Reshaping a minibinder against an ABM domain-containing protein

A tryptophan lies on one strand of the target, an ABM domain-containing protein, at a site where arginines surround a patch of small hydrophobic side chains. A 65-residue minibinder meets this surface mainly through its third helix. The structures here are predicted, and every verdict on binding is computed from them rather than measured.

Target sequence: MERVRVIRLLRVREGREADFVASYQGVLDRAVRFPGHLGEQLCRSVDDPTRWLLTSEWESLESVRKWRTDPDHTALVEPMNACLHDDRWTAVFKVRDMAAR

Starting binder: MVWITDSEAEKLTKEEAEKALKENEEELKELKKLDKKDPHKYRDDYQFFKILFSEAKKKLLKKIK

Here is the predicted structure of the unmutated complex.
Amino acid sequence: MERVRVIRLLRVREGREADFVASYQGVLDRAVRFPGHLGEQLCRSVDDPTRWLLTSEWESLESVRKWRTDPDHTALVEPMNACLHDDRWTAVFKVRDMAAR
Amino acid sequence: MVWITDSEAEKLTKEEAEKALKENEEELKELKKLDKKDPHKYRDDYQFFKILFSEAKKKLLKKIK
């Protein structure tokens, strides 16, 4: 199966940054134990501090599907999502392994 | 079936694949409407299922051919 990278470009509501980070920690704790999860990062834009990037790598698109359709997923992510504007975007990329040389 | 995986699609008959394709298209159409009405609740699901369905559609079309 081909590895994939999920990109979530987010906008955090003003004044909700601490709540967002705290609620994301709960999501992260569950995600890193979920089958097929290979790692993730939460990043904040250098020039627009309302913009955040959540990016993760998974063994396959099937692994991501199972994560997104897990029965507990909606309740788990809702506190985090409550901190977000509607201005957000998701994309998924197939990982290409490139030789460094 | 928006939830269909690559391995699940490979096991379908032609008739099952045709049904799954129609069901997935209808479900995506409904998610698109829900996203317009309440993006806070549905935007992530719409964007993500659109991606999943695009991949599943390739497999389903192979079964139909």

Target residues are always marked as such, and all others belong to the binder. Each variant is made from the current lead and compared with it, beginning with the starting binder.

What does D44K/Q47Y/E55F do? On helix 3, D44 forms salt bridges with target R8 and R88, Q47 hydrogen-bonds to target R88 and T90, and E55 rests against target L61.

Prediction: The variant ranks far lower, with no reliable placement on the target. Lysine facing two arginines is a plausible cause, but the three changes cannot be separated.

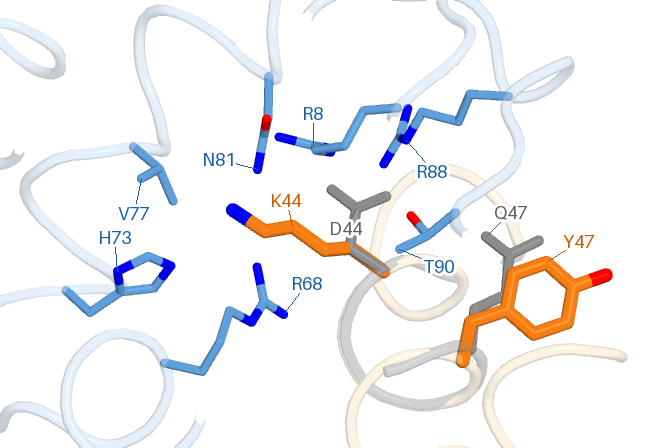
Q47Y and D44K laid onto the earlier pose near target R8, R88 and T90, with old side chains gray, new ones orange and target residues blue. The close-ups each come from a single predicted structure, whose polar contacts are dashed; the description keeps to bonds found in a majority of the models.

How does P39Q fare? P39, early in helix 3, lies against D86 in a target loop.

Prediction: It ranks lower. Glutamine only grazes target R88, while H40 loses its backbone hydrogen bond to target D86 and Q47 loses contact with target W89. Proline's rigid ring may help seat this end of the helix.

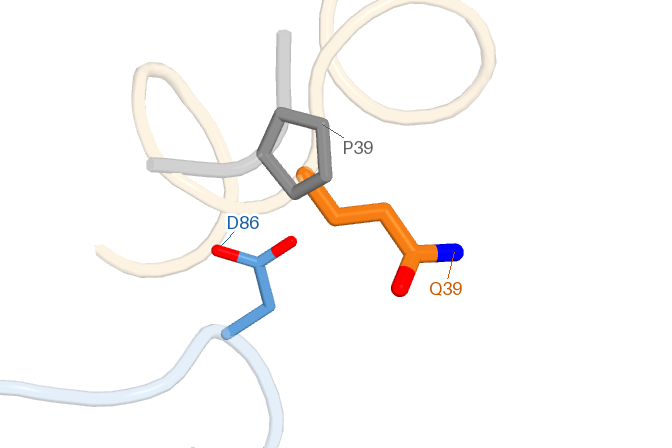
P39Q beside target D86.

What follows from R43Y? R43 on helix 3 hydrogen-bonds to the backbone of target D86 and leans on target R88.

Prediction: The change is expected to diminish binding, and no dependable pose emerges. Arginine's long, flexible side chain probably reaches the loop backbone in a way tyrosine cannot.

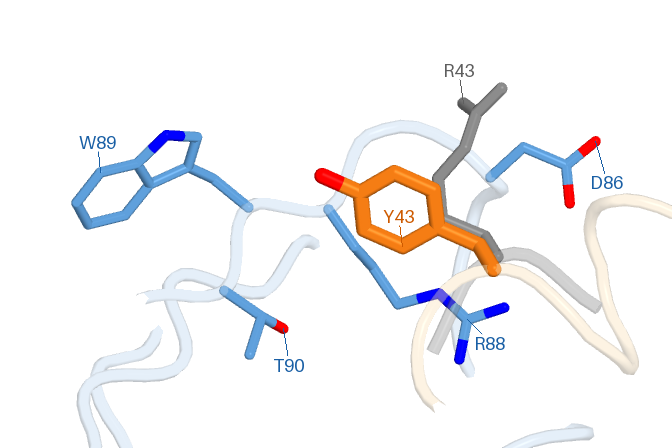
R43Y near target D86, R88, W89 and T90.

How does K32E/Q47E/F48M compare? K32 on helix 2 has no lasting target contact. Q47 lies along target R88, W89 and T90, and F48, also on helix 3, covers target V64, R65 and R68.

Prediction: The ranking is about level, so the current lead stays. E32 remains out of contact, and E47 keeps the bonds to target T90 but loses the one to target R88. M48 touches target V64, R68 and V92, and D44 gains a hydrogen bond to target N81. Gains and losses may cancel.

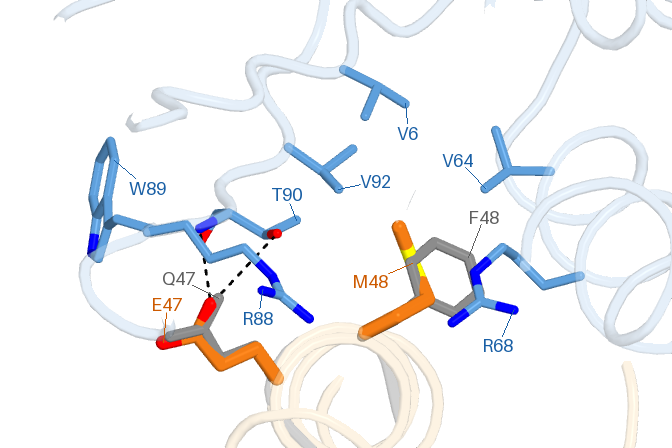
F48M and Q47E with target V64, R68, T90 and V92.

What happens with D44M/F48V/F49Q? D44 pairs with target R8 and R88, while F48 and F49 lie against a target helix, F49 at target T69.

Prediction: This variant falls far down the ranking and has no convincing bound arrangement. Removing a negative charge and two aromatic rings likely strips away both attraction and packing, though each change's share is unknown.

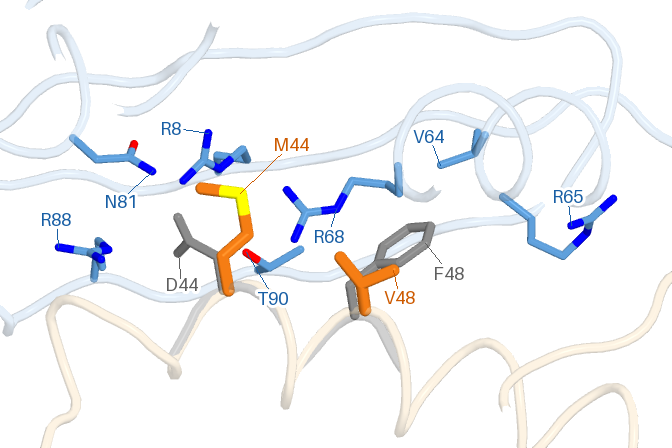
D44M and F48V laid onto the earlier pose near target R8, V64, R68 and R88.

Where does H40R rank? H40 on helix 3 touches target A82 and makes backbone hydrogen bonds with target D86 and R88.

Prediction: Modelled binding is essentially unchanged, and the change is not kept. Arginine retains the contact with target A82 and the bond to target R88, which apparently suffices without the bond to target D86.

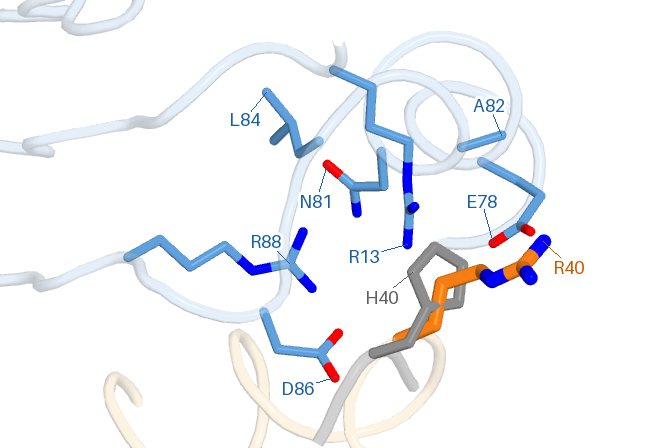
H40R near target A82, D86 and R88.

What is the effect of D44W? It puts a large aromatic group in place of the aspartate that bridges target R8 and R88.

Prediction: Computed binding diminishes sharply, and the binder finds no trustworthy pose. This single change shows that position 44 matters, although either lost charge or added bulk could be responsible.

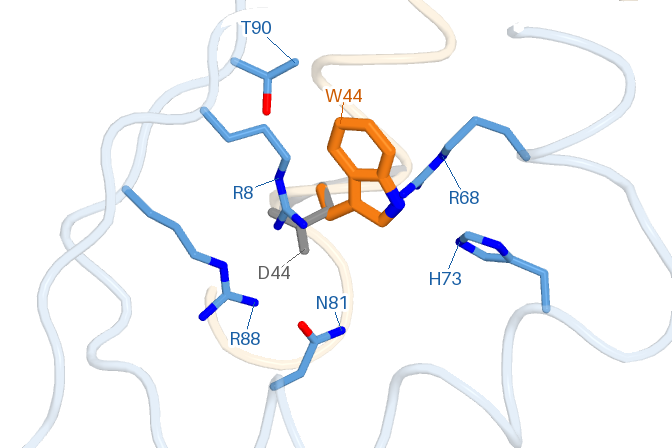
D44W laid onto the earlier pose near target R8, R68 and R88.

What does V2P do? V2 sits in the binder's opening loop and makes no persistent contact with the target.

Prediction: The variant ranks higher and becomes the current lead. Proline makes no persistent contact either, so the contacts do not explain the gain. It may restrict the loop's motion.

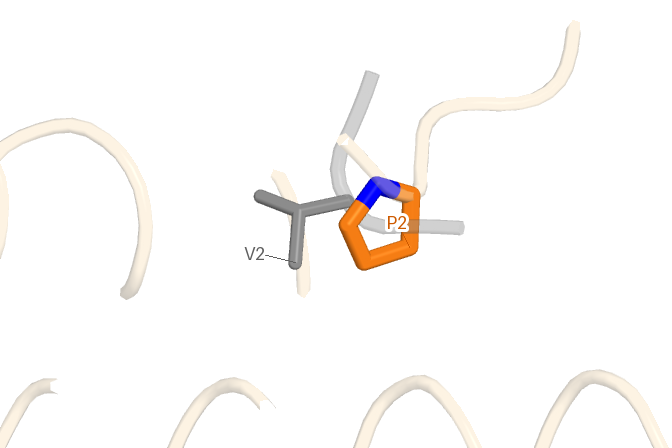
V2P, with no target residue close enough to be drawn.

How does H40F compare? The histidine being replaced sits against target A82, with backbone bonds to target D86 and R88.

Prediction: H40F is expected to diminish binding. Phenylalanine touches target N81 and A82 and keeps the bond to target R88. Q47 gains packing against target T90, and F48 shifts from target R65 toward target V6 and R8. Since arginine is tolerated despite also losing the bond to target D86, this position may prefer a polar side chain.

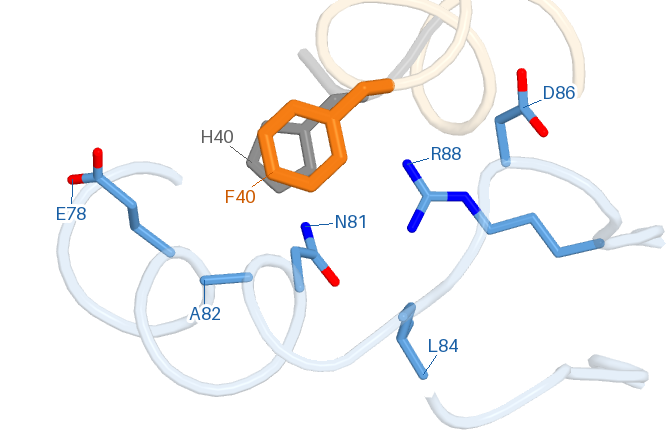
H40F near target N81, A82, D86 and R88.

What comes of L52V? L52 on helix 3 spans target L61 and R65.

Prediction: It ranks below the current lead. Valine reaches only target L61, which suggests that it is too short to cover the nonpolar stem of target R65 as well.

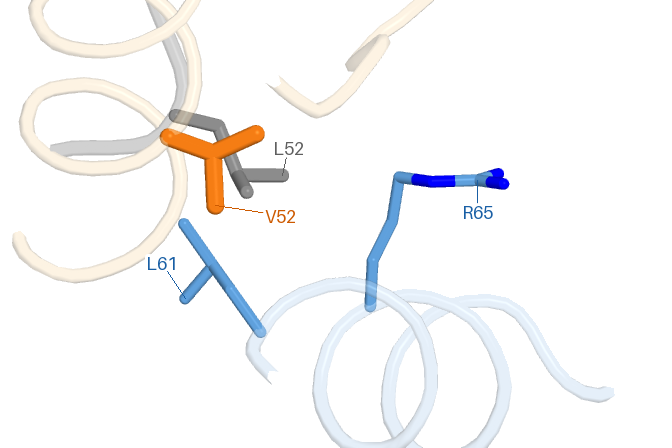
L52V with target L61 and R65.

What happens with D44G? Glycine takes the place of the aspartate paired with target R8 and R88.

Prediction: The variant ranks far lower, with no credible pose. Glycine can loosen a helix, but with both tiny and bulky replacements faring badly, loss of the two salt bridges is the simplest shared explanation.

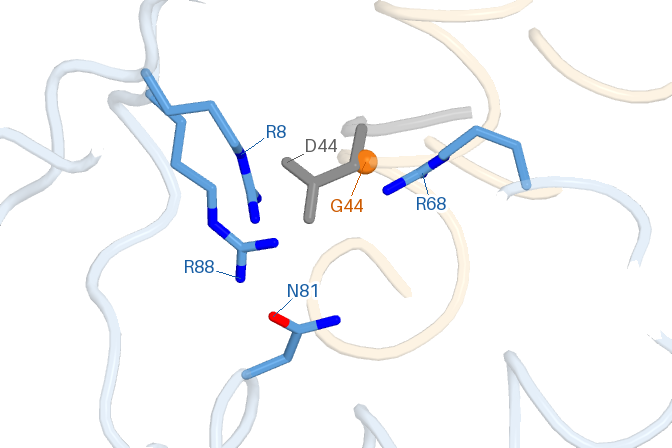
D44G near target R8 and R88.

How does F48M fare alone? F48 lies across target V64, R65 and R68.

Prediction: The change is predicted to boost binding and joins V2P in the current lead. Methionine keeps contact with target V64 and R68. Elsewhere, F49 leaves target T69 and E55 gains a salt bridge with target K94. A flexible hydrophobic side chain may let the helix settle more comfortably than a rigid ring does.

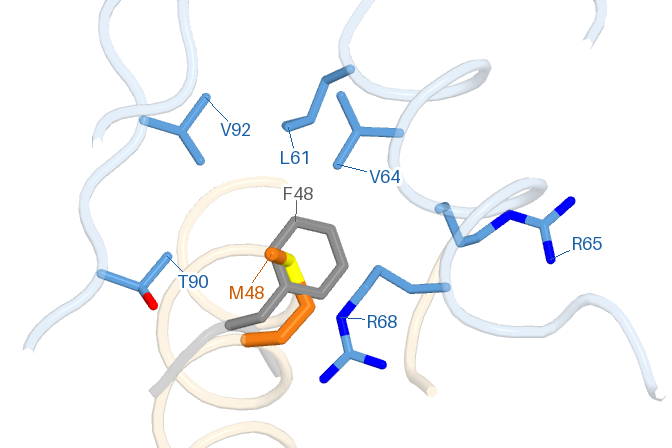
F48M with target V64, R65, R68 and V92.

Where does P2K/E10D/K41A rank? These residues, in the opening loop, helix 1 and helix 3 respectively, have no regular contact with the target.

Prediction: It ranks lower. The replacements also stay out of contact, yet E55 loses its bridge to target K94, while D44 gains packing against target R88 and F49 against target T69. The effect seems indirect, and no single change can be blamed.

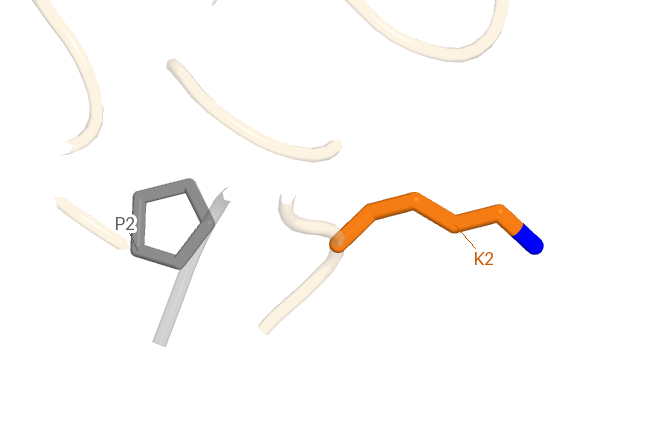
P2K, with the old binder laid onto the new pose and no target residue near enough to draw.

What follows from Q47E/L52W/E55K? Q47 bonds to target R88 and T90, L52 touches target L61 and R65, and E55 meets target L61 and K94.

Prediction: Modelled binding diminishes greatly, and the binder's placement is uncertain. Lysine could repel target K94 and tryptophan could crowd the target helix, but neither idea is tested separately.

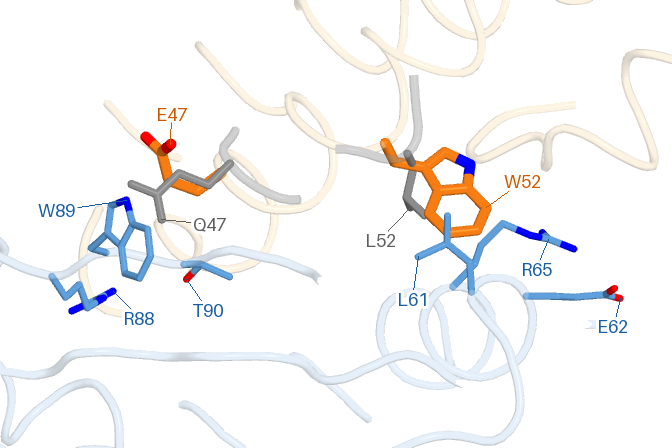
L52W and Q47E near target L61, R65, R88 and T90.

What does H40R/R43Y/Q47R do? Between them, the three original residues hydrogen-bond to target D86, R88 and T90.

Prediction: The combination ranks far lower. Y43 now bonds to the backbone of target R88 and T90, R47 holds only target T90, and R40 comes close to the like charge of target R13. Both bonds to target D86 are gone. Their loss and repulsion on this arginine-rich surface may outweigh the new contacts.

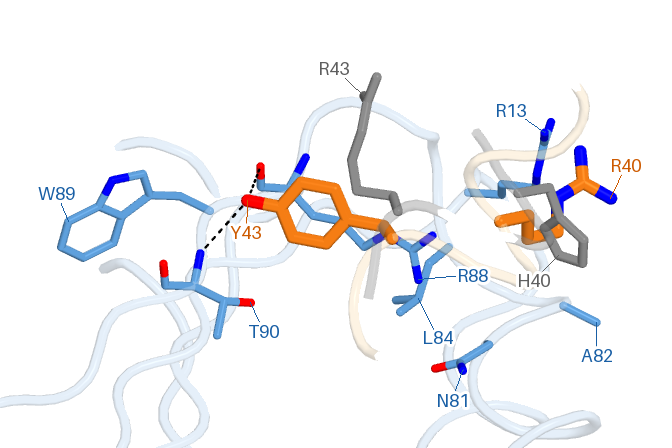
H40R and R43Y near target R13, R88, W89 and T90.

What is the effect of T5V? In the current lead, T5 in the opening loop has no consistent target contact.

Prediction: T5V is expected to diminish binding. Valine settles against target E62 and R65, and D44 and F49 gain some packing. However, D44 loses a backbone hydrogen bond to target R68, and E55 loses its bridge to target K94. Those polar links may be worth more than the added packing.

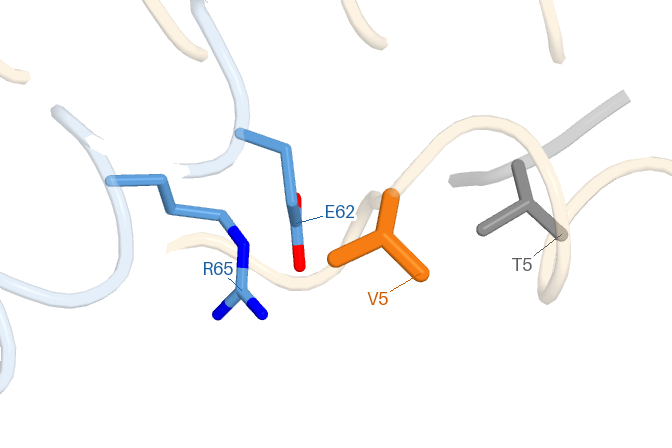
T5V beside target E62 and R65.

How does T5V/L52I/K65Q compare? L52 rests on target L61 and R65, while T5 and the binder's terminal K65, both in loops, have no stable contacts with the target.

Prediction: This variant ranks higher and becomes the current lead. V5 touches target E62 and R65, I52 keeps both of leucine's contacts, and Q65 stays free. W3 gains a backbone hydrogen bond to target R65 and packing against target R68. Because T5V alone ranks lower, the gain appears to need at least one of its partners, perhaps through V5 and I52 fitting together around target R65.

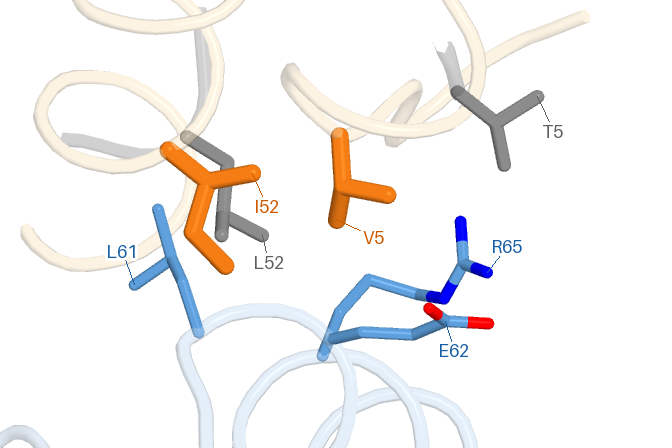
L52I and T5V with target L61, E62 and R65.

The best design overall carries V2P/T5V/F48M/L52I/K65Q. It ranks far higher than the starting binder, and its interface is predicted with confidence.

Final binder: MPWIVDSEAEKLTKEEAEKALKENEEELKELKKLDKKDPHKYRDDYQMFKIIFSEAKKKLLKKIQ

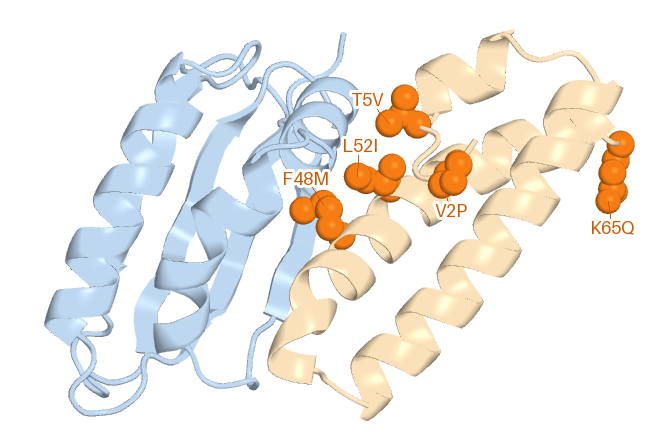
The final complex, with the target pale blue, the binder pale orange and side chains that differ from the start as orange spheres.

The predictions favor a binder whose third helix answers the target's positive charges with acids. D44, between target R8 and R88, has the strongest support, since every variant replacing it ranks far lower. D45 pairs with target R68, and E55 with target K94. Along the target's loop and strand, the favored set is proline at 39, histidine or arginine at 40, arginine at 43 and a hydrogen-bonding side chain such as glutamine at 47, although position 47 is never changed alone.

On the hydrophobic patch, the predictions favor flexible methionine at 48 and a side chain at 52, leucine or isoleucine, long enough to reach both target L61 and R65. The unchanged I51 covers target A91 and V92. In the opening loop they favor proline at 2, with valine at 5 only in the company of I52 and Q65. They weigh against removing the acid at 44, placing phenylalanine at 40 or tyrosine at 43, and shortening residue 52. Judging from combined changes, they also discourage loading the binding face with positive charge.